# Side-chain replacements in a minibinder against a carboxypeptidase regulatory-like domain

The starting design was a 63-residue minibinder whose two helices lay across the strands and adjoining loops of its target, a carboxypeptidase regulatory-like domain-containing protein from Planctomycetaceae.

Target sequence, possibly a single domain of the protein: MSPVEGIVQQNGQPVPAAFVFFRPEKGKSSAATTDANGRYILSSVSGEMQGAVLGSHQVTITLGISPEPVSDGKTVTNDGALKLSQYVLPEPVIVKSGGNNILLVIPSETSTSPSEPTPEK

Starting binder sequence: SPELARDIELARRLALRAVIKQARELNGGKISKRMLRRIRKLVREEFERMRKMYMKMEAAAQN

Predicted structure:
């Protein structure tokens, strides 16, 4: 297993409190939650080891509570409009031996177009 | 595979904890029982959807 850290972004902005799940083709899955700066550090989902196994991973990002505006004069608690969004990244992510610093970009909610550019170019 | 199902269940538990923490922070450190039940349901539904998707992908890959 190798260390993996990075940032989760959406629309060029870091995304705090996002849950990141790395599923390898073989071996144990890894996960993390992003901090206030959108940064994550992976550990196995069992918590036994830091990092992720080598190779190709399918990455899923679960956003935190996404408020929809409700204009009824009450406090902004979003009880009636809670939404939890989950995105599977269109391209696999490769974990290499040594240090890994991997940017994860959440596609826009309506943008599932195959022409969407990869931000890591 | 039983490893994938186990990993998804562990991930669901971690995500649930994170979402509850976020909800409390947005609501002055408090969360209602109704809000907690709704969060548990939302996380369960999303991760069940993810589990079904991955199981379909595994079945397709075996063919």
């Amino acid at each position: 297993m190798s260390p993996v850290e990075g940032i989760v972004q959406q629309n060029g902005q870091p995304v705090p409190a996002a849950f990141v799940f790395f599923r390898p083709e073989k071996g144990k899955s890894s996960a993390a939650t992003t901090d206030a700066n959108g940064r994550y550090i992976l550990s196995s989902v069992s918590g036994e080891m830091q990092g992720a196994v080598l190779g190709s991973h399918q990455v899923t990002i679960t956003l935190g509570i996404s408020p929809e505006p409700v204009s009824d004069g009450k406090t902004v608690t979003n009880d009636g409009a809670l939404k939890l969004s989950q995105y599977v990244l269109p391209e696999p992510v490769i974990v290499k031996s040594g240090g890994n610093n991997i940017l994860l970009v959440i596609p826009s909610e309506t943008s599932t177009s195959p022409s969407e550019p990869t931000p890591e170019k | 595979s039983p490893e994938l199902a186990r990993d998804i269940e562990l991930a669901r538990r971690l995500a649930l904890r994170a979402v509850i923490k976020q909800a409390r922070e947005l609501n002055g450190g408090k969360i209602s029982k109704r809000m907690l039940r709704r969060i548990r349901k939302l996380v369960r539904e999303e991760f069940e959807r993810m589990r079904k998707m991955y199981m379909k992908m595994e079945a397709a890959a075996q063919n």

Binding was never measured, and all structures and outcomes described here were computational predictions.

In the binder's first helix, Ala11, Leu14 and Ala15 covered target Phe19, while Asp7 and Gln22 hydrogen-bonded to target loops at Ser29 and Ile65, respectively. The second helix ran past target Leu82 and Leu84 and brought binder Met50 and Tyr54 against target Phe21. Each variant was made from the parent sequence, meaning the best design up to that point.

1. Binder arginine 34 to lysine was combined with arginine 38 to alanine. Arg34 had no persistent target contact, whereas Arg38 rested on target Leu82. The pair was predicted to be neutral and was not kept. Lys34 grazed target Asp79 and Ala38 lost the leucine contact, which suggested that this contact was dispensable or offset elsewhere.

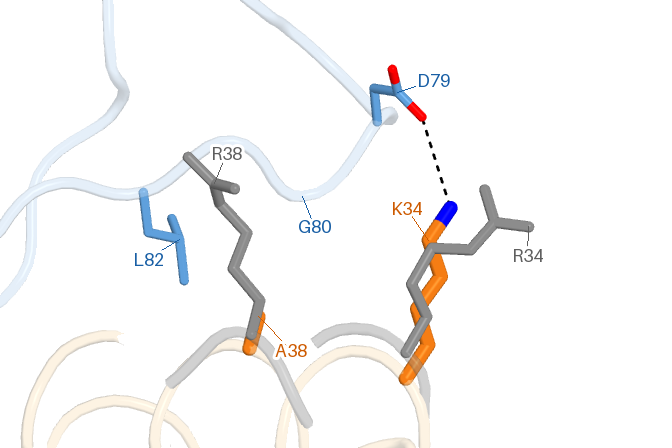
Arginine 38 to alanine and arginine 34 to lysine near target Asp79, Gly80 and Leu82, with old side chains in gray, new ones in orange and target residues in blue. Throughout, dashed lines are the polar contacts of just the one model drawn; a bond that most other predictions lack is treated as absent in the text.

2. This variant changed leucine 10 to lysine and alanine 18 to glutamine. Binder Leu10 had lain against target Val45 and Ser46, and Ala18 had just reached target Thr33. The predicted effect was deleterious. Gln18 packed against the threonine, but Lys10 kept only the valine, and binder Gln22 lost its hydrogen bond to target Ile65. Either the added charge or the added bulk could have been responsible.

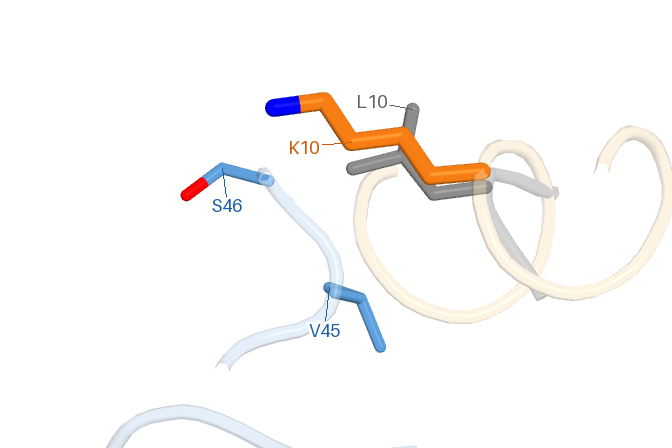
Leucine 10 to lysine beside target Val45 and Ser46.

3. Arginine 34 to lysine returned alongside glutamate 46 to valine. Of the two original residues, only Glu46 had a steady partner, target Leu84. The variant was predicted to be beneficial and became the parent sequence. Val46 met target Leu84 and Gln86, Lys34 stayed free, and binder Asp7 gained a salt bridge to target Arg23. Removing a carboxylate from beside a leucine plausibly helped, although neither replacement was tested alone.

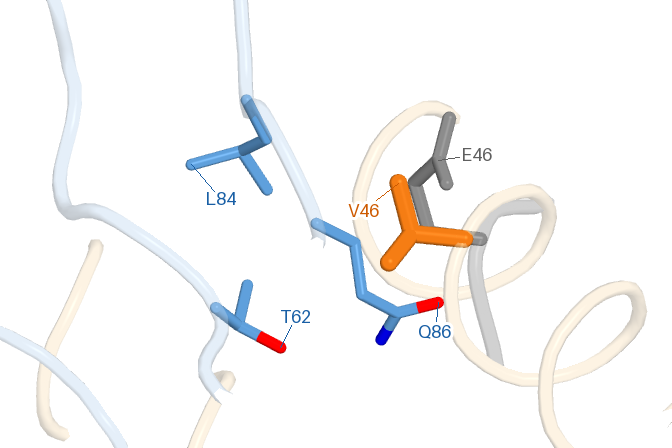
Glutamate 46 to valine among target Thr62, Leu84 and Gln86.

4. Lysine 56 to arginine altered a binder position with no lasting target contact. The prediction was neutral, and the parent sequence stood. Arg56 found no partner either, consistent with a charge-preserving exchange outside the interface.

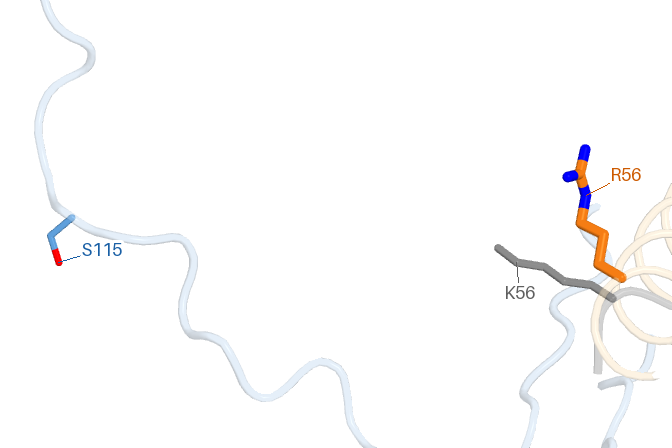
Lysine 56 to arginine, shown with target Ser115.

5. Alanine 11 to glycine was paired with isoleucine 39 to glutamate. Binder Ala11 had sat on target Phe19 and Phe21, while Ile39 skimmed target Ile65 and Leu82. Together they were predicted to be strongly deleterious. The binder shifted, leaving Gly11 in only faint contact with target Phe19 and Val45, and Glu39 with target Ile65 and Ser66. Glycine may have loosened both the helix and its aromatic packing, but a charge near nonpolar loop residues was also a possible cause.

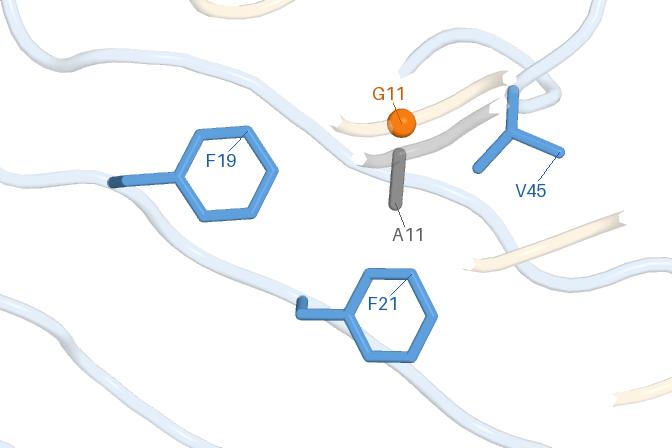
Alanine 11 to glycine with target Phe19, Phe21 and Val45.

6. Methionine 50 to serine replaced a side chain that spanned target Phe21, Thr60 and Gln86. This was predicted to be deleterious. Ser50 hydrogen-bonded to the glutamine but no longer reached the other two residues, so the polar bond apparently did not repay the lost packing.

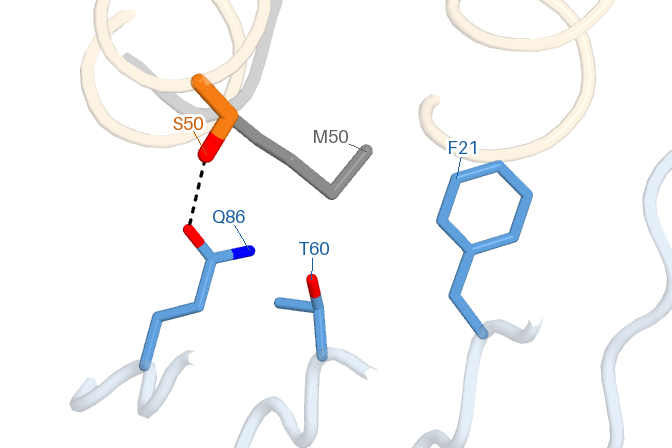
Methionine 50 to serine facing target Phe21, Thr60 and Gln86.

7. The next replacement, leucine 14 to valine, concerned a residue touching target Phe19 and Val45. A deleterious effect was predicted. Val14 retained only the phenylalanine, and binder Asp7 lost its salt bridge. Valine was probably too short to join both target residues, and it is also less suited to helices.

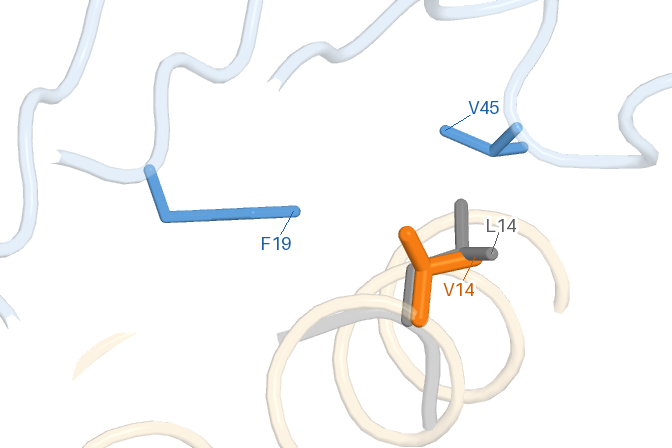
Leucine 14 to valine next to target Phe19 and Val45.

8. Leucine 4 to isoleucine, arginine 38 to glutamine and valine 46 to lysine were introduced together. Binder Leu4 had leaned on target Arg23, Arg38 had brushed target Gly80 and Leu82, and Val46 had contacted target Leu84 and Gln86. The combination was predicted to be beneficial, and all three were carried forward. Ile4 kept the arginine contact, Gln38 settled on target Leu82, and Lys46 preserved the valine's contacts while hydrogen-bonding to the backbone of target Leu84. Lysine can pack with its stem and bond with its tip, but the gain could not be assigned to any one replacement.

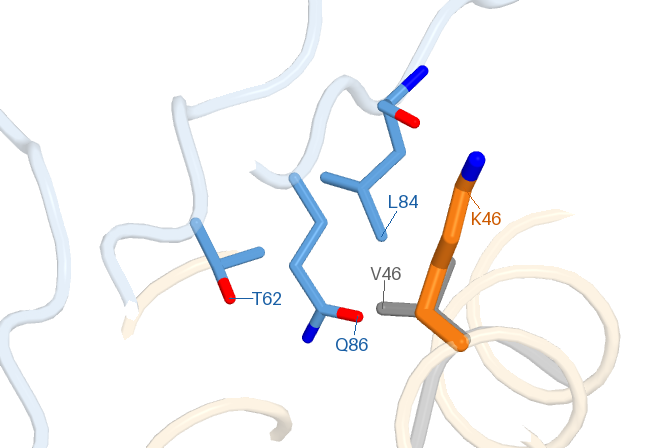
Valine 46 to lysine with target Thr62, Leu84 and Gln86.

9. Leucine 42 to alanine shortened a side chain resting on target Leu82 and Leu84. Predicted to be beneficial, it entered the parent sequence. Ala42 still reached both leucines. Elsewhere, binder Gln22 and Leu26 gained packing against target Ile65, and binder Gln38 traded its leucine contact for a hydrogen bond to the backbone of target Gly80. The smaller residue may have let the helices settle closer to these loops.

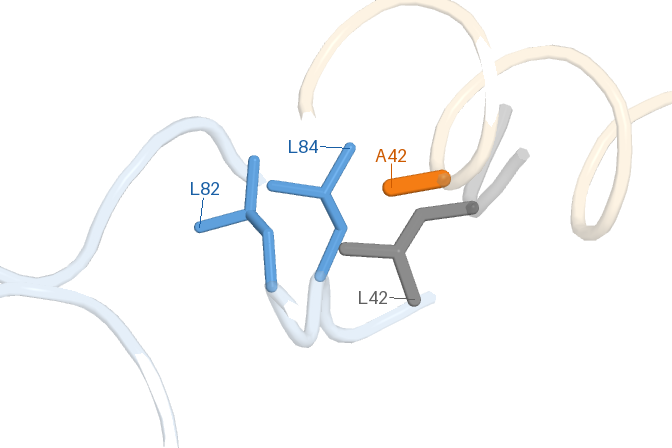
Leucine 42 to alanine against target Leu82 and Leu84.

10. Alanine 18 to glutamine was combined with leucine 26 to glutamine, at positions that had contacted target Thr33 and Ile65, respectively. The prediction was strongly deleterious. Gln18 stayed on the threonine, but Gln26 hardly reached the isoleucine, and binder Gln22 and Gln38 lost their hydrogen bonds to the target backbone. A looser hold on the loops seemed likely, though this variant did not separate the two replacements.

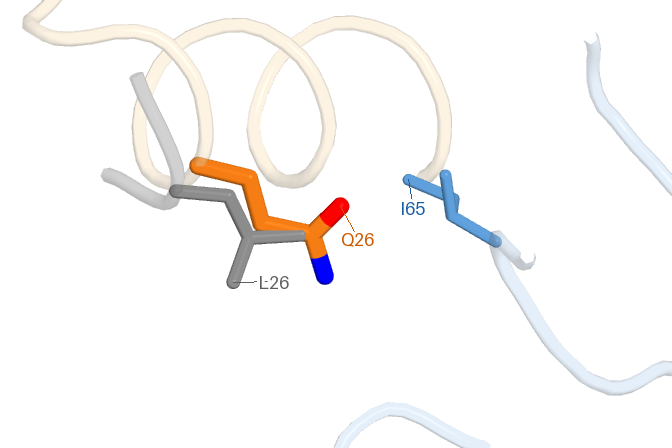
Leucine 26 to glutamine beside target Ile65.

11. This variant carried aspartate 7 to valine, glutamine 22 to histidine and lysine 46 to asparagine. The original residues had hydrogen-bonded to target Ser29, Ile65 and Leu84, respectively. The set was predicted to be strongly deleterious. The binder could not be placed reliably, so no new contacts could be described. Disturbing three widely spaced polar anchors at once was a plausible explanation, with the share of each unknown.

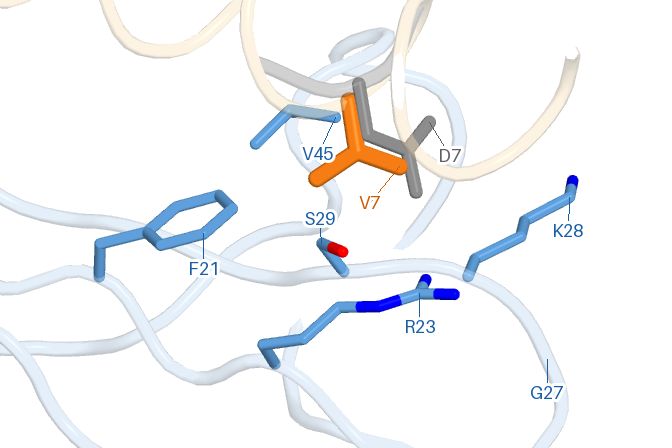
Aspartate 7 to valine, superimposed on the parent's pose, near target Arg23, Ser29 and Val45.

12. Lysine 46 to valine restored an earlier residue where the lysine had touched target Gln86 and bonded to the backbone of target Leu84. The reversal was predicted to be neutral, so lysine remained. Val46 simply packed against the leucine. The hydrogen bond therefore appeared optional, casting doubt on it as the source of the gain in variant 8.

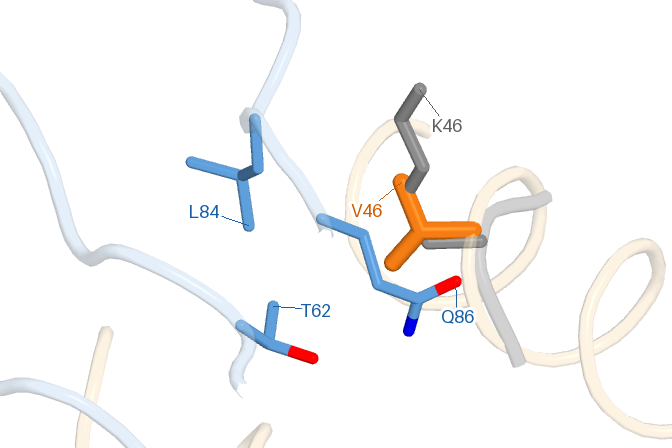
Lysine 46 to valine near target Thr62, Leu84 and Gln86.

13. Alanine 15 to aspartate was made alone, at a position lying on target Phe19. Its predicted effect was strongly deleterious. Asp15 still met the ring, but the binder moved, separating its Leu14 from target Phe19 and its Gln22 from target Ala17 and Gly64. The site probably could not accommodate a larger, charged group that would have to shed water against an aromatic surface.

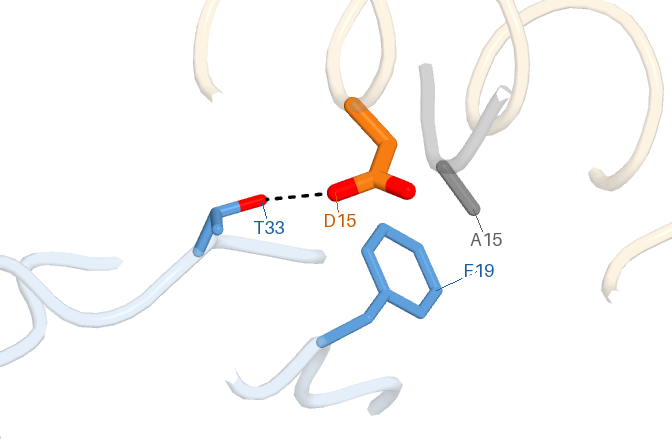
Alanine 15 to aspartate with target Phe19 and Thr33.

14. Aspartate 7 to glutamate, leucine 10 to phenylalanine and leucine 14 to glutamate came together. All three originals had touched target Val45, with additional contacts to target Ser29, Ser46 and Phe19, respectively. The variant was predicted to be strongly deleterious. Glu7 kept the serine hydrogen bonds and Phe10 kept both partners, but neither glutamate reached the valine. Placing the charge of Glu14 on target Phe19 was a reasonable suspect, although it was not isolated.

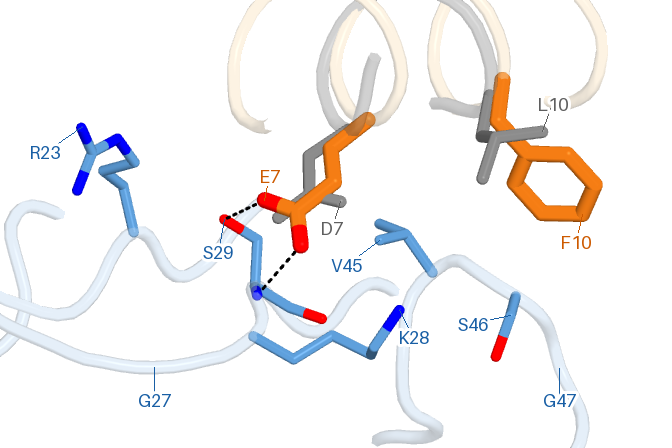
Aspartate 7 to glutamate and leucine 10 to phenylalanine near target Arg23, Ser29, Val45 and Ser46.

15. Leucine 26 to glutamine was tested by itself, replacing a side chain that lay against target Ile65. A strongly deleterious effect was predicted. Gln26 only grazed target Ile65 and Ser66, and binder Gln38 lost its bond to target Gly80. Nonpolar contact with this loop thus appeared important, and this replacement could have sufficed to explain variant 10.

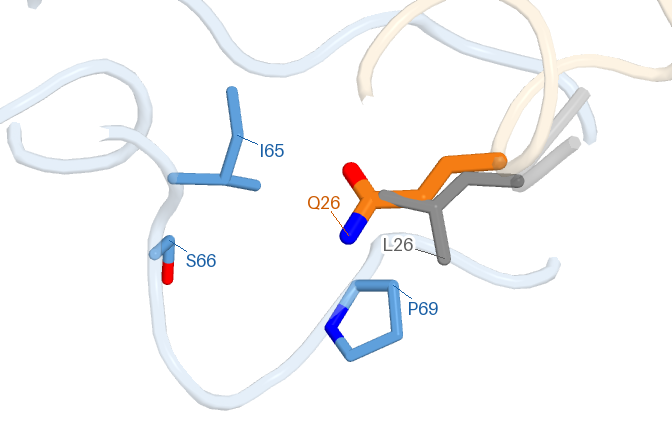
Leucine 26 to glutamine with target Ile65, Ser66 and Pro69.

16. Leucine 26 to glutamine was joined by glutamine 38 to arginine and lysine 46 to valine. The parent residues had engaged target Ile65, Gly80, and Leu84 with Gln86, respectively. This combination was predicted to be strongly deleterious. Arg38 bonded to the backbone of target Asn78 and lay against target Asp79, while Val46 kept the lysine's packing. Binder Gln26 and Gln22, however, no longer packed against target Ile65. The new arginine contacts apparently could not compensate for the missing leucine.

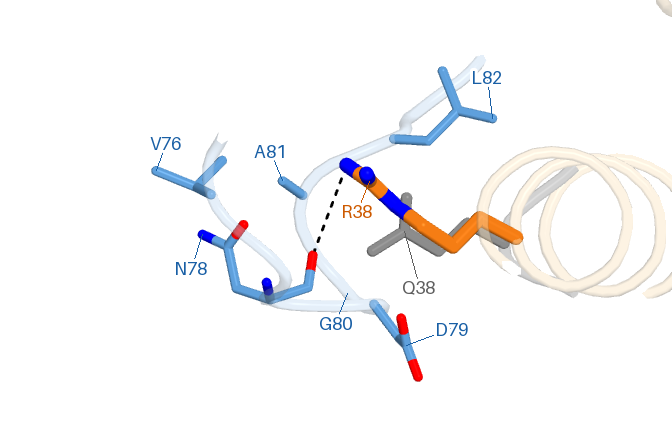
Glutamine 38 to arginine beside target Asn78, Asp79, Gly80 and Leu82.

The best design was variant 9, which was predicted to be far better than the start and had a confidently modelled interface. Relative to the starting sequence, it carried leucine 4 to isoleucine, arginine 34 to lysine, arginine 38 to glutamine, leucine 42 to alanine and glutamate 46 to lysine.

Final binder sequence: SPEIARDIELARRLALRAVIKQARELNGGKISKKMLRQIRKAVREKFERMRKMYMKMEAAAQN

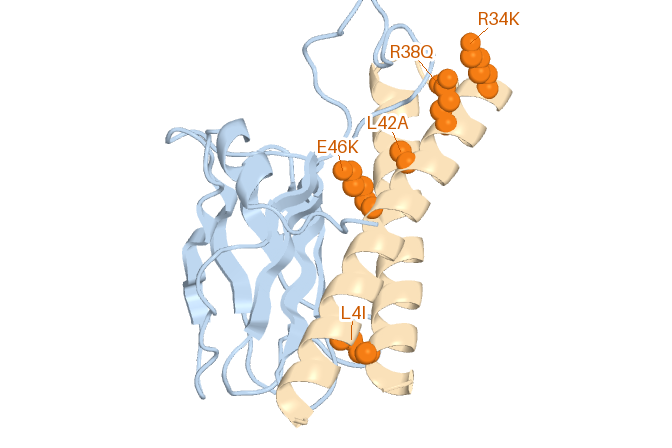
The final complex, with the target in pale blue, the binder in pale orange and side chains differing from the start as orange spheres.

Overall, the predictions favored a closely fitted nonpolar cover for target Phe19 and Phe21. In the binder, this meant alanines at 11 and 15 and longer hydrophobic side chains at 14 and 50, alongside Phe47 and Tyr54, which were never varied. They also favored leucine at binder position 26 against target Ile65, and a small residue at binder position 42 against target Leu82 and Leu84. Binder position 46 accepted valine and lysine about equally. Around this core, binder Asp7, Gln22 and Gln38 supplied hydrogen bonds to target loops, although their individual worth was not established. The predictions argued against placing acidic residues on the aromatic patch, shortening binder residues 14 or 50, making binder residue 26 polar, or replacing several hydrogen-bonding anchors at once.